User: One phenylalanine on a loop of this target, a Sel1 repeat family protein from Pedobacter, is surrounded by side chains from an 89-residue minibinder.

Target sequence: MKTNVSLLICLVSMLLLSCKNEKKEQFIAEIPHHTKLISNKEETLKLWKKAIHEGDFKAYGEISNAYLLHSQMYELYYYALIMANKYKCPQAYYHLFMIMNDQVTIDGLSLYSNDEATKNMALYYLLKSKELGYTQAQFEIDEVFGKNKPIPASSYYLKEVPK

Starting binder: MTFEEISEEALEILKEAKTLEEVRELLDEMQDIYFKEDKALKKAIDDAKKDGDDPELLKALQNEAEDVENLFARVVVKIRRKARELRNQ

Modelled complex:
């Protein structure tokens, strides 16, 4: 009941609430070098050039983590698609899973569908990232399928109803 | 405990969080732990570069720093998801 001030009609908090707009994004990790990176457009563009034009996975990892840490996950989507499709970047496939698996409601509308096709695509991305060598995907695979359980090939999740 | 084990324990605590304050406290604690771990790894990397005698150690330290950062990013994303869920209740 206490998450935003501009929509609240509850006048009782008006005099006691002095923090209505000071913590808009209170769940940002404040790591100095990531904060400095994301606010420096020249350096950000340099890293994106290395990632997108040269296929530099380390550059992608560095700049993408800054995006993730600063609530820019959805802004990462287009870059992750390029890195996955063009370079088969394992970490980019993992990021696509995180983006598609995140069920966010904004103004009563979901950003991503909960339908079966969307869930299958997210699982395809997760398994594909592991198949391509992103070993930390195993933590999420364990959450989804259970530890030490058999896991299908990623291609299992590409089955969709024909149009 | 390794940062991997700390991260797993943090995510178990996150599942049981009931308030935005509990989630904020967990984020603050994980950020402090990550900062100390990252700072120690960066110092070890710098020392290994100055010594110059063990390229395998340098590579292992650099890989560990990347792994720790990736684990932390995962934790932060999940923390934010939980916070959104609690706000929408």
């Amino acid at each position: 009941m206490k998450t935003n001030v501009s929509l609240l009609i509850c006048l009782v908090s008006m005099l006691l609430l002095s923090c209505k707009n000071e913590k808009k994004e209170q769940f940002i990790a404040e790591i100095p070098h990531h904060t400095k990176l994301i606010s420096n457009k020249e350096e950000t563009l340099k890293l994106w050039k290395k990632a997108i034009h040269e296929g530099d996975f380390k550059a992608y990892g560095e700049i993408s983590n800054a995006y993730l840490l600063h609530s820019q996950m959805y802004e990462l989507y287009y870059y992750a698609l390029i890195m996955a499709n063009k370079y088969k970047c394992p970490q980019a496939y993992y990021h696509l899973f995180m983006i598609m698996n995140d069920q966010v409601t904004i103004d009563g509308l979901s950003l991503y569908s909960n339908d079966e096709a969307t869930k299958n695509m997210a699982l395809y991305y997760l398994l594909k990232s592991k198949e391509l060598g992103y070993t930390q995907a195993q933590f999420e695979i364990d959450e989804v399928f259970g530890k030490n359980k058999p896991i299908p090939a990623s291609s299992y999740y590409l089955k969709e109803v024909p149009k | 405990m390794t940062f991997e084990e700390i991260s797993e324990e943090a995510l178990e605590i996150l599942k049981e969080a009931k308030t935005l304050e509990e989630v904020r406290e967990l984020l603050d604690e994980m950020q402090d732990i990550y900062f100390k771990e990252d700072k120690a790894l960066k110092k070890a990397i710098d020392d290994a570069k100055k010594d110059g005698d063990d390229p395998e150690l340098l590579k292992a330290l650099q890989n560990e720093a990347e792994d720790v950062e990736n684990l932390f990013a995962r934790v932060v994303v999940k923390i934010r998801r939980k916070a959104r869920e609690l706000r929408n209740q």

How do they meet?

Advisor: That residue, target Phe27, lies against the binder's second and third helices. The third helix also runs past target Asn65, Leu68 and Leu69, and the first touches Phe139. All structures and changes in binding here are computed, not measured. Each variant is compared with the reference, the best design so far.

User: True or false: the Arg80Gln variant is predicted to bind less tightly than the starting design.

Advisor: True, far less tightly. Binder Arg80, on the third helix, hydrogen-bonds to the backbone of target Phe27, Leu68 and Leu69, tying a loop to a helix. With glutamine the complex cannot be modelled reliably, so its contacts are unknown. The starting design remains the reference.

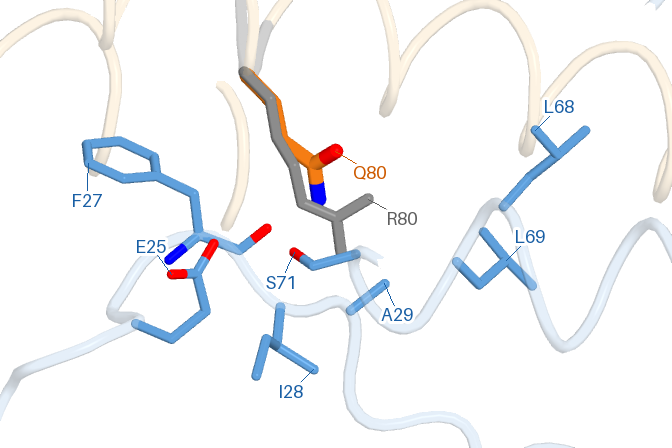
Arg80Gln overlaid on the starting pose near target Phe27, Leu68 and Leu69, with the old side chain gray, the new one orange and target residues blue. These views use one predicted model apiece and draw its polar contacts as dashes; only those that persist from model to model count as bonds in the text.

User: Rank Glu66Trp + Ala73Val against the reference.

Advisor: The variant is predicted to bind more strongly and becomes the reference. Both edits are on the third helix. Position 66 trades a salt bridge with target Lys58 for contact with Gly61, whose lack of a side chain can leave room for a flat ring. Alanine at 73 touches target Leu68, while valine also reaches Asn65 and Leu69. Better packing plausibly helps, but neither edit can be credited alone.

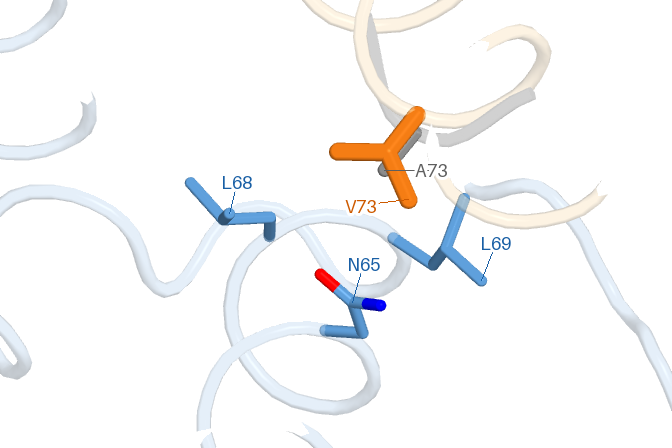
Ala73Val beside target Asn65, Leu68 and Leu69.

User: What consequence does Arg84Lys have?

Advisor: Essentially none for predicted binding, so Arg84 stays. Lysine, late in the third helix, keeps the salt bridge with target Asp102 and exchanges a hydrogen bond to the Gln103 backbone for contact with Val104. Either positive side chain seems to serve.

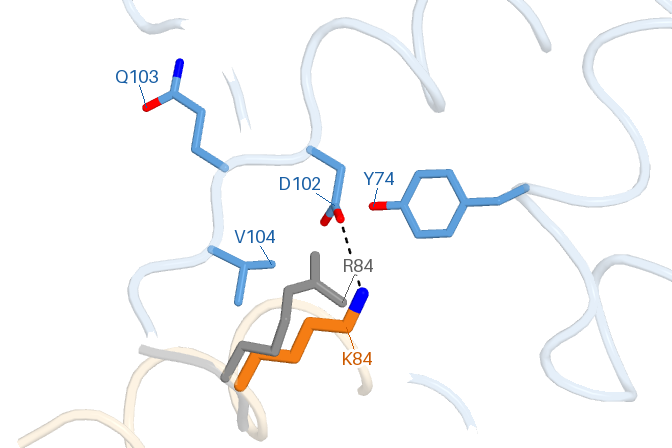
Arg84Lys near target Asp102, Gln103 and Val104.

User: Is the Glu4Asp variant expected to enhance binding?

Advisor: No, predicted binding is unaltered and the reference stands. Both acids rest against target Phe139 from the first helix, so the extra length appears unnecessary.

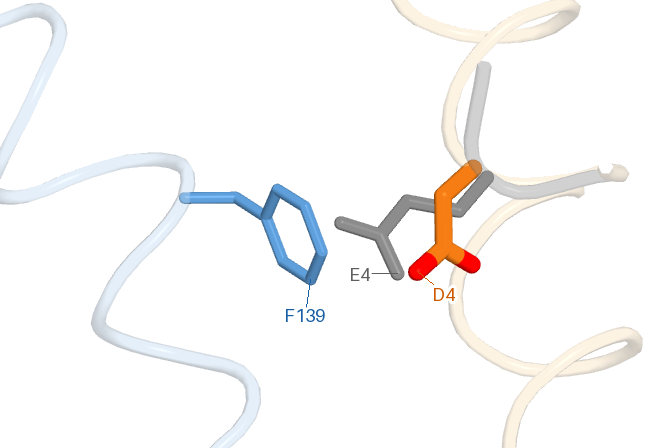
Glu4Asp beside target Phe139.

User: True or false: Arg81Thr + Arg84Leu weakens predicted binding.

Advisor: False; it is computed to be roughly equal, and neither edit is kept. Position 81 loses its hydrogen bond to the backbone of target Asn101, and Leu84 gives up Asp102 and Gln103. Binder Arg80 takes over the salt bridge with Asp102, which may compensate, though it releases the backbone of target Phe27 and Leu68.

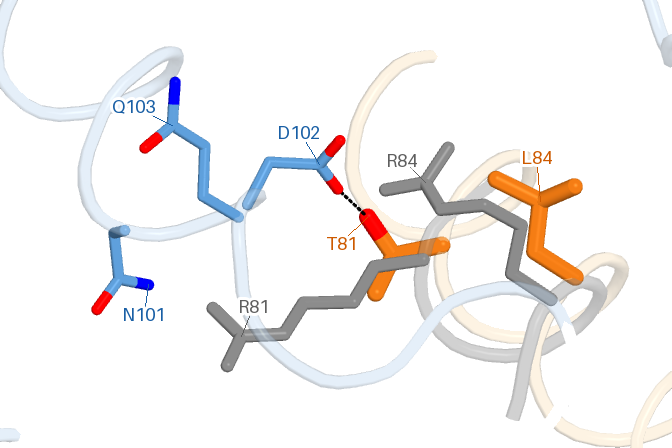
Arg81Thr + Arg84Leu near target Asn101, Asp102 and Gln103.

User: How does Val73Met + Arg81Lys rank?

Advisor: The reference is predicted to bind far more strongly and stays. Met73 still touches target Leu68 and Leu69 but loses Asn65, while Lys81 lies against Asp102 without the hydrogen bond to Asn101. Since the previous variant tolerates losing that bond, I suspect the long methionine fits poorly, though it is not tested alone.

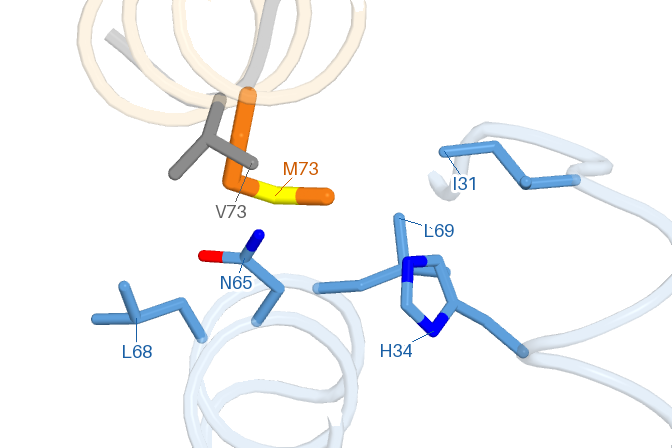
Val73Met among target Asn65, Leu68 and Leu69.

User: What does Glu8Thr + Glu69Lys do?

Advisor: Predicted binding becomes much weaker, so both are dropped. Binder Glu8 only grazes target Phe139, and threonine makes no lasting contact. Binder Glu69, on the third helix, hydrogen-bonds to target His34 and Asn65. Lysine merely rests on His34, and the binder shifts. Replacing a hydrogen-bond acceptor with a positive donor is the likelier cause.

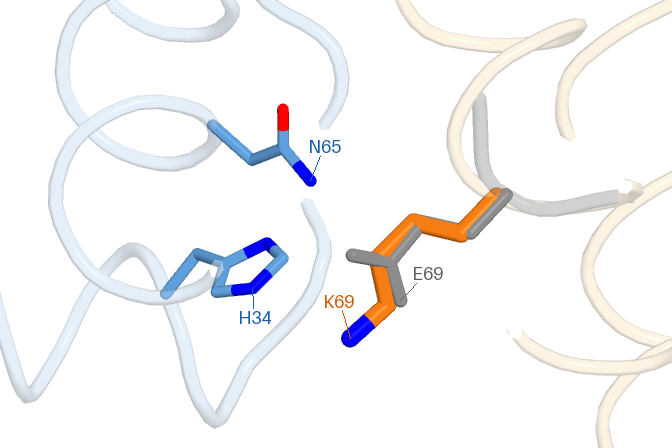
Glu69Lys near target His34 and Asn65, with the old binder overlaid on the new pose.

User: Does Phe72Tyr + Val73Leu enhance predicted binding?

Advisor: No, it is expected to reduce binding, and the reference holds. Binder Phe72 nestles among the nonpolar target residues Ala29, Ile31 and Leu69, whereas tyrosine keeps only Leu69. Leu73 retains valine's partners, but binder hydrogen bonds to target Gln91 and Gln136 disappear. The added bulk may disturb how the helix sits.

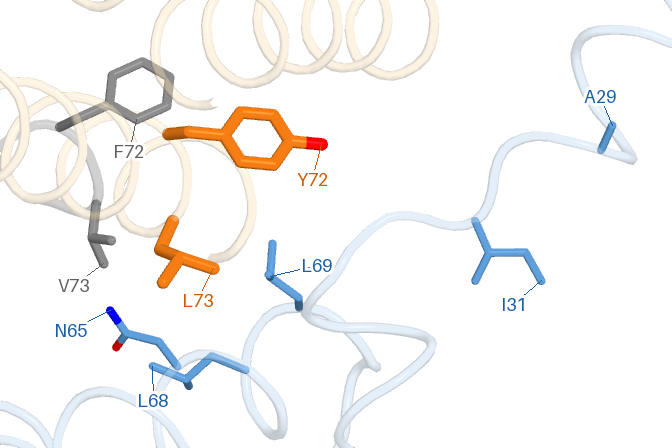
Phe72Tyr + Val73Leu among target Ala29, Ile31, Asn65, Leu68 and Leu69.

User: True or false: Phe72Trp is predicted to bind less tightly than the reference.

Advisor: True, it is computed to bind less tightly, so Phe72 stays. Like tyrosine, tryptophan keeps target Leu69 but loses Ala29 and Ile31, and binder Gln31 slips away from target Glu30 and Ile31. This single edit suggests that the space suits a ring no larger than phenylalanine's.

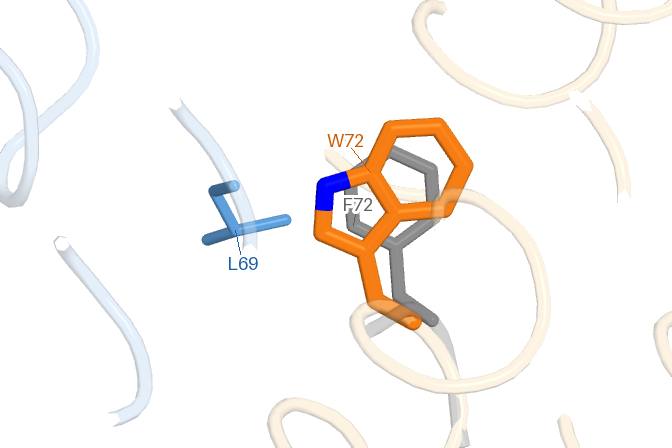
Phe72Trp beside target Leu69, with the old binder overlaid on the new pose.

User: Rank Phe35Leu + Arg87Lys against the reference.

Advisor: They look equivalent in the predictions, so the reference is kept. On the second helix, position 35 moves from target Pro32 to Ile31, one nonpolar contact for another. Binder Arg87 only brushes the target's Glu25 to Phe27 stretch, and lysine's new hydrogen bond to the Glu25 backbone brings no evident net gain.

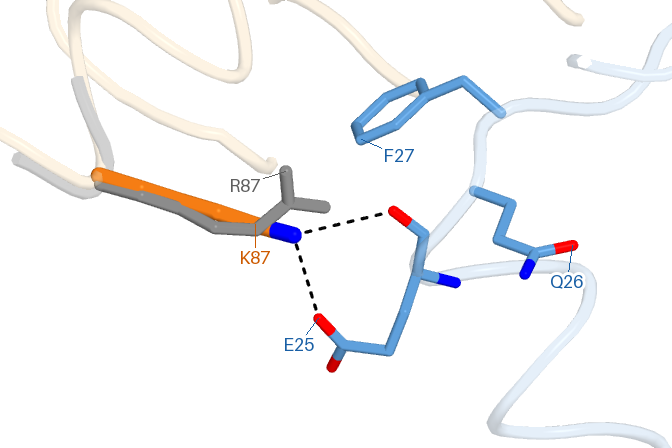
Arg87Lys near target Glu25, Gln26 and Phe27.

User: What consequence does Trp66Asn + Arg80Ser have?

Advisor: Predicted binding becomes weaker, and neither edit is retained. Asn66 loses the contact with target Gly61. Ser80 still hydrogen-bonds to the backbone of target Phe27 but no longer reaches Leu68, Leu69 or Ser71. Either smaller side chain could be responsible.

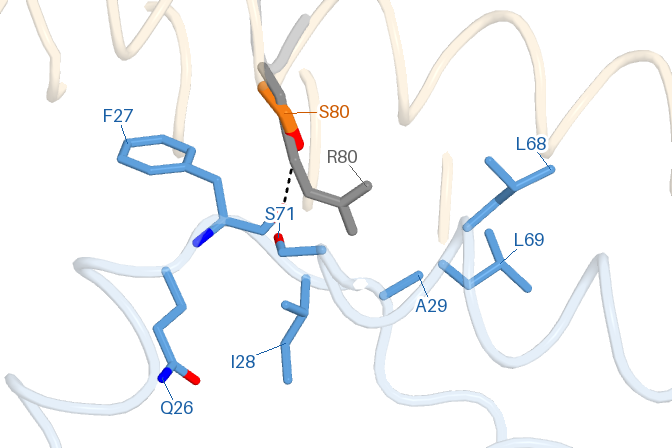
Arg80Ser near target Phe27, Leu68, Leu69 and Ser71.

User: Is Lys15Ser + Asp67Pro expected to enhance binding?

Advisor: No, predicted binding falls, and the reference stands. Ser15, on the first helix, gives up a faint contact with target Glu143. Pro67 preserves the backbone hydrogen bond to target Gln136, yet the second helix rearranges, with binder Leu27 leaving target Phe27 for Ala29. Proline may distort the third helix, but the local contacts do not settle the cause.

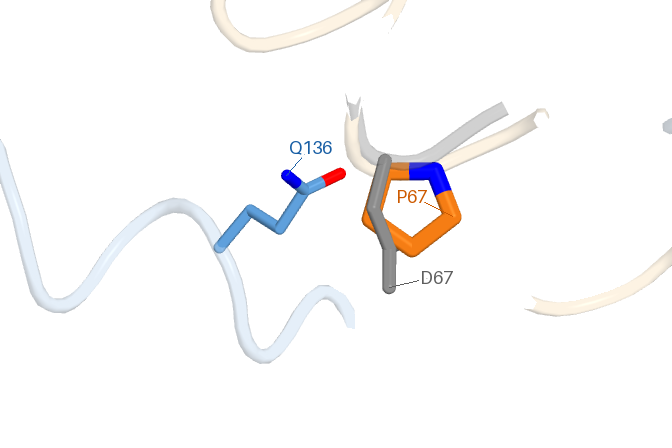
Asp67Pro beside target Gln136.

User: True or false: Arg80Gln, made on the present reference, is predicted to bind less tightly.

Advisor: False; it is computed to bind more tightly and becomes the reference. Glutamine's amide keeps the hydrogen bonds to the backbone of target Phe27 and Leu68, losing the one to Leu69, and still lies against Phe27 and Ser71. Binder Val77 also regains target Leu68. The same edit fares far worse in the starting design, so its effect depends on Trp66, Val73 or both. Perhaps they steady the helix enough for a shorter, neutral donor to work.

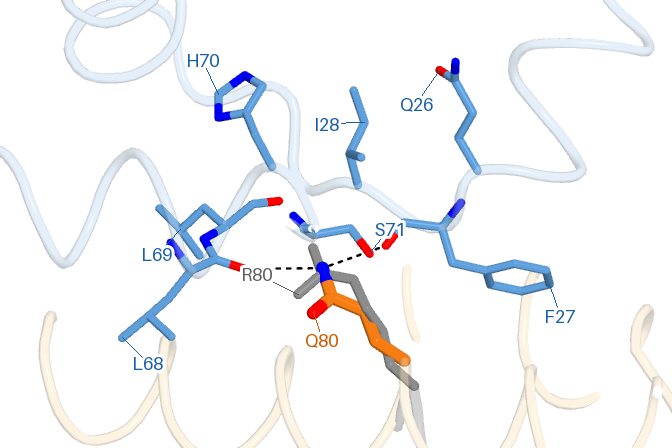
Arg80Gln among target Phe27, Leu68, Leu69 and Ser71.

User: Where does Asp67Gly rank?

Advisor: Level with the reference in predicted binding, so Asp67 stays. The hydrogen bond to target Gln136 uses the binder's backbone, which fits its survival with aspartate, proline and glycine alike.

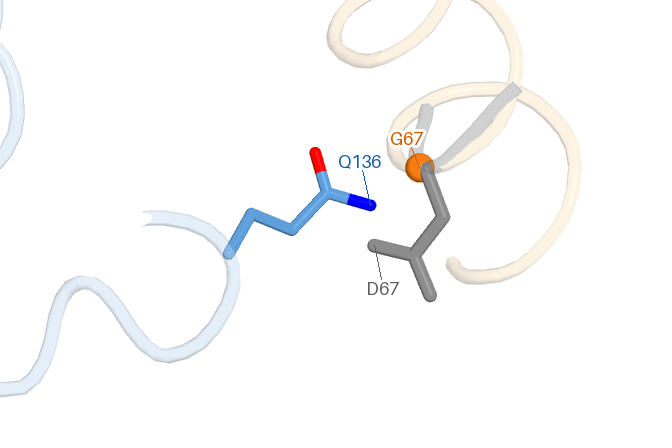
Asp67Gly beside target Gln136.

User: What follows from Glu69Arg + Arg87Gln?

Advisor: Predicted binding becomes much weaker, and both are discarded. Arg69 forms a salt bridge with target Glu62 but abandons His34 and Asn65. Gln87 keeps the hydrogen bond to the target's Glu25 backbone while trading contact with Phe27 for Lys24. The resemblance to the Glu69Lys variant points toward position 69, without isolating it.

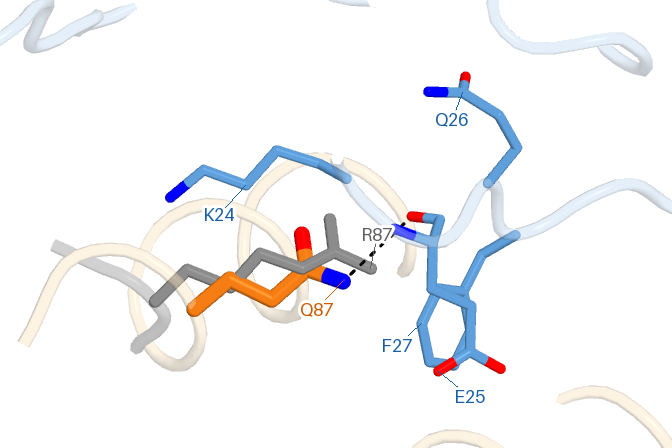
Arg87Gln near target Lys24, Glu25 and Phe27.

User: Does Leu27Lys + Arg74Tyr enhance predicted binding?

Advisor: No, it is computed to be unaltered, and the reference remains. Binder Lys27 still lies against target Phe27, as its long carbon chain allows, and hydrogen-bonds to the Ile28 backbone. Tyr74 keeps contact with target Phe139 and replaces salt bridges to Glu140 and Glu143 with a hydrogen bond to Glu140. Gains and losses may balance.

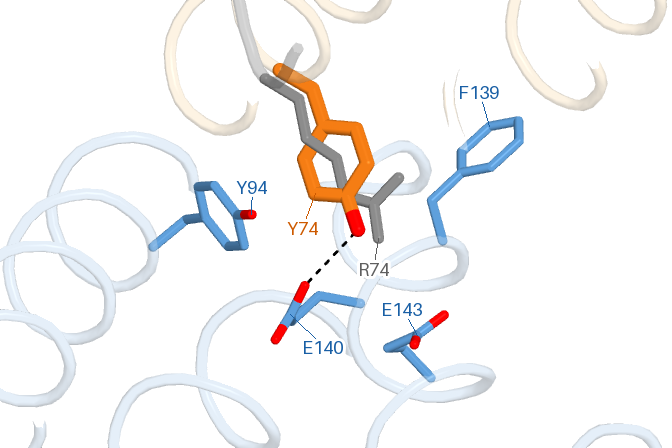
Arg74Tyr near target Phe139, Glu140 and Glu143.

User: True or false: Asn88His lowers predicted binding.

Advisor: False; it is modelled as roughly equal, so Asn88 stays. At the end of the third helix, either polar side chain hydrogen-bonds to the backbone of target Thr105.

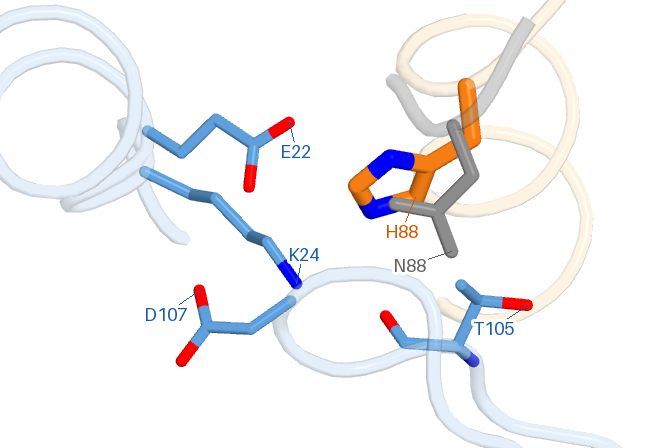
Asn88His near target Thr105.

User: Rank Glu4Ala + Glu69Ala against the reference.

Advisor: The reference is predicted to bind more strongly and is kept. Ala4 still touches target Phe139, but Ala69 cannot hydrogen-bond to His34 or Asn65. Since alanine adds no positive charge, losing those bonds may be costly in itself, although the edit at position 4 could contribute.

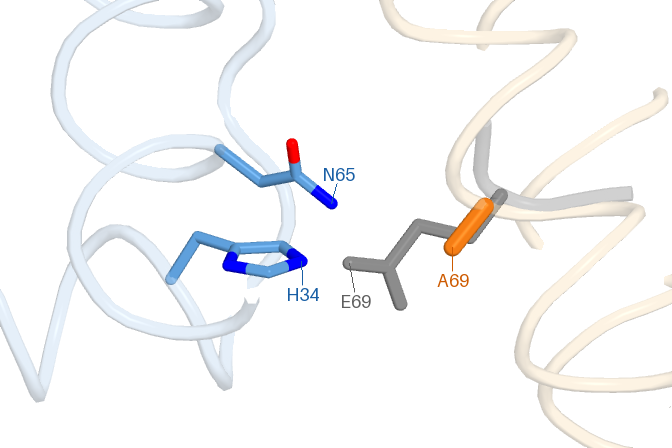
Glu69Ala near target His34 and Asn65.

User: Which design is best overall?

Advisor: The one carrying Glu66Trp + Ala73Val + Arg80Gln. It is predicted to bind far better than the start, with a confidently modelled interface.

Its sequence: MTFEEISEEALEILKEAKTLEEVRELLDEMQDIYFKEDKALKKAIDDAKKDGDDPELLKALQNEAWDVENLFVRVVVKIQRKARELRNQ

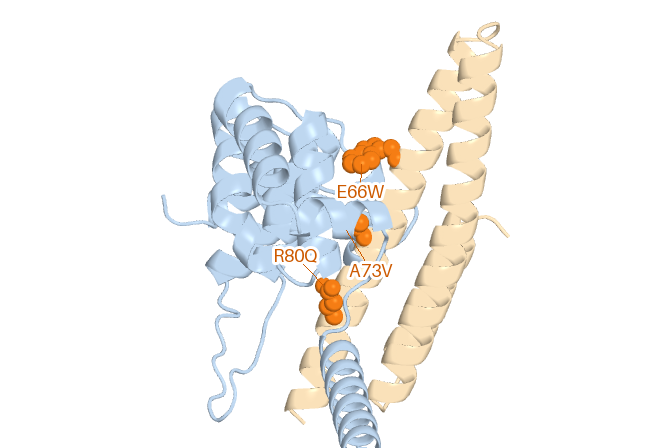
The whole final complex, with the target pale blue, the binder pale orange and the changed side chains as orange spheres.

User: What does this target want from a binder?

Advisor: The predictions favor an interface carried by the third helix, with the second helping to enclose target Phe27. They favor glutamate at binder position 69 for target His34 and Asn65, phenylalanine at 72 for Ala29, Ile31 and Leu69, and compact valine at 73, introduced together with tryptophan at 66. With that pair present, glutamine is preferred at 80, bonding to the backbone of target Phe27 and Leu68.

Binder positions 4, 27, 35, 74, 81, 84, 87 and 88 each tolerate some change, and 67 accepts glycine. The predictions disfavor larger rings at 72 and, less certainly because the edits come in pairs, lysine, arginine or alanine at 69, longer side chains at 73, serine at 80 and proline at 67.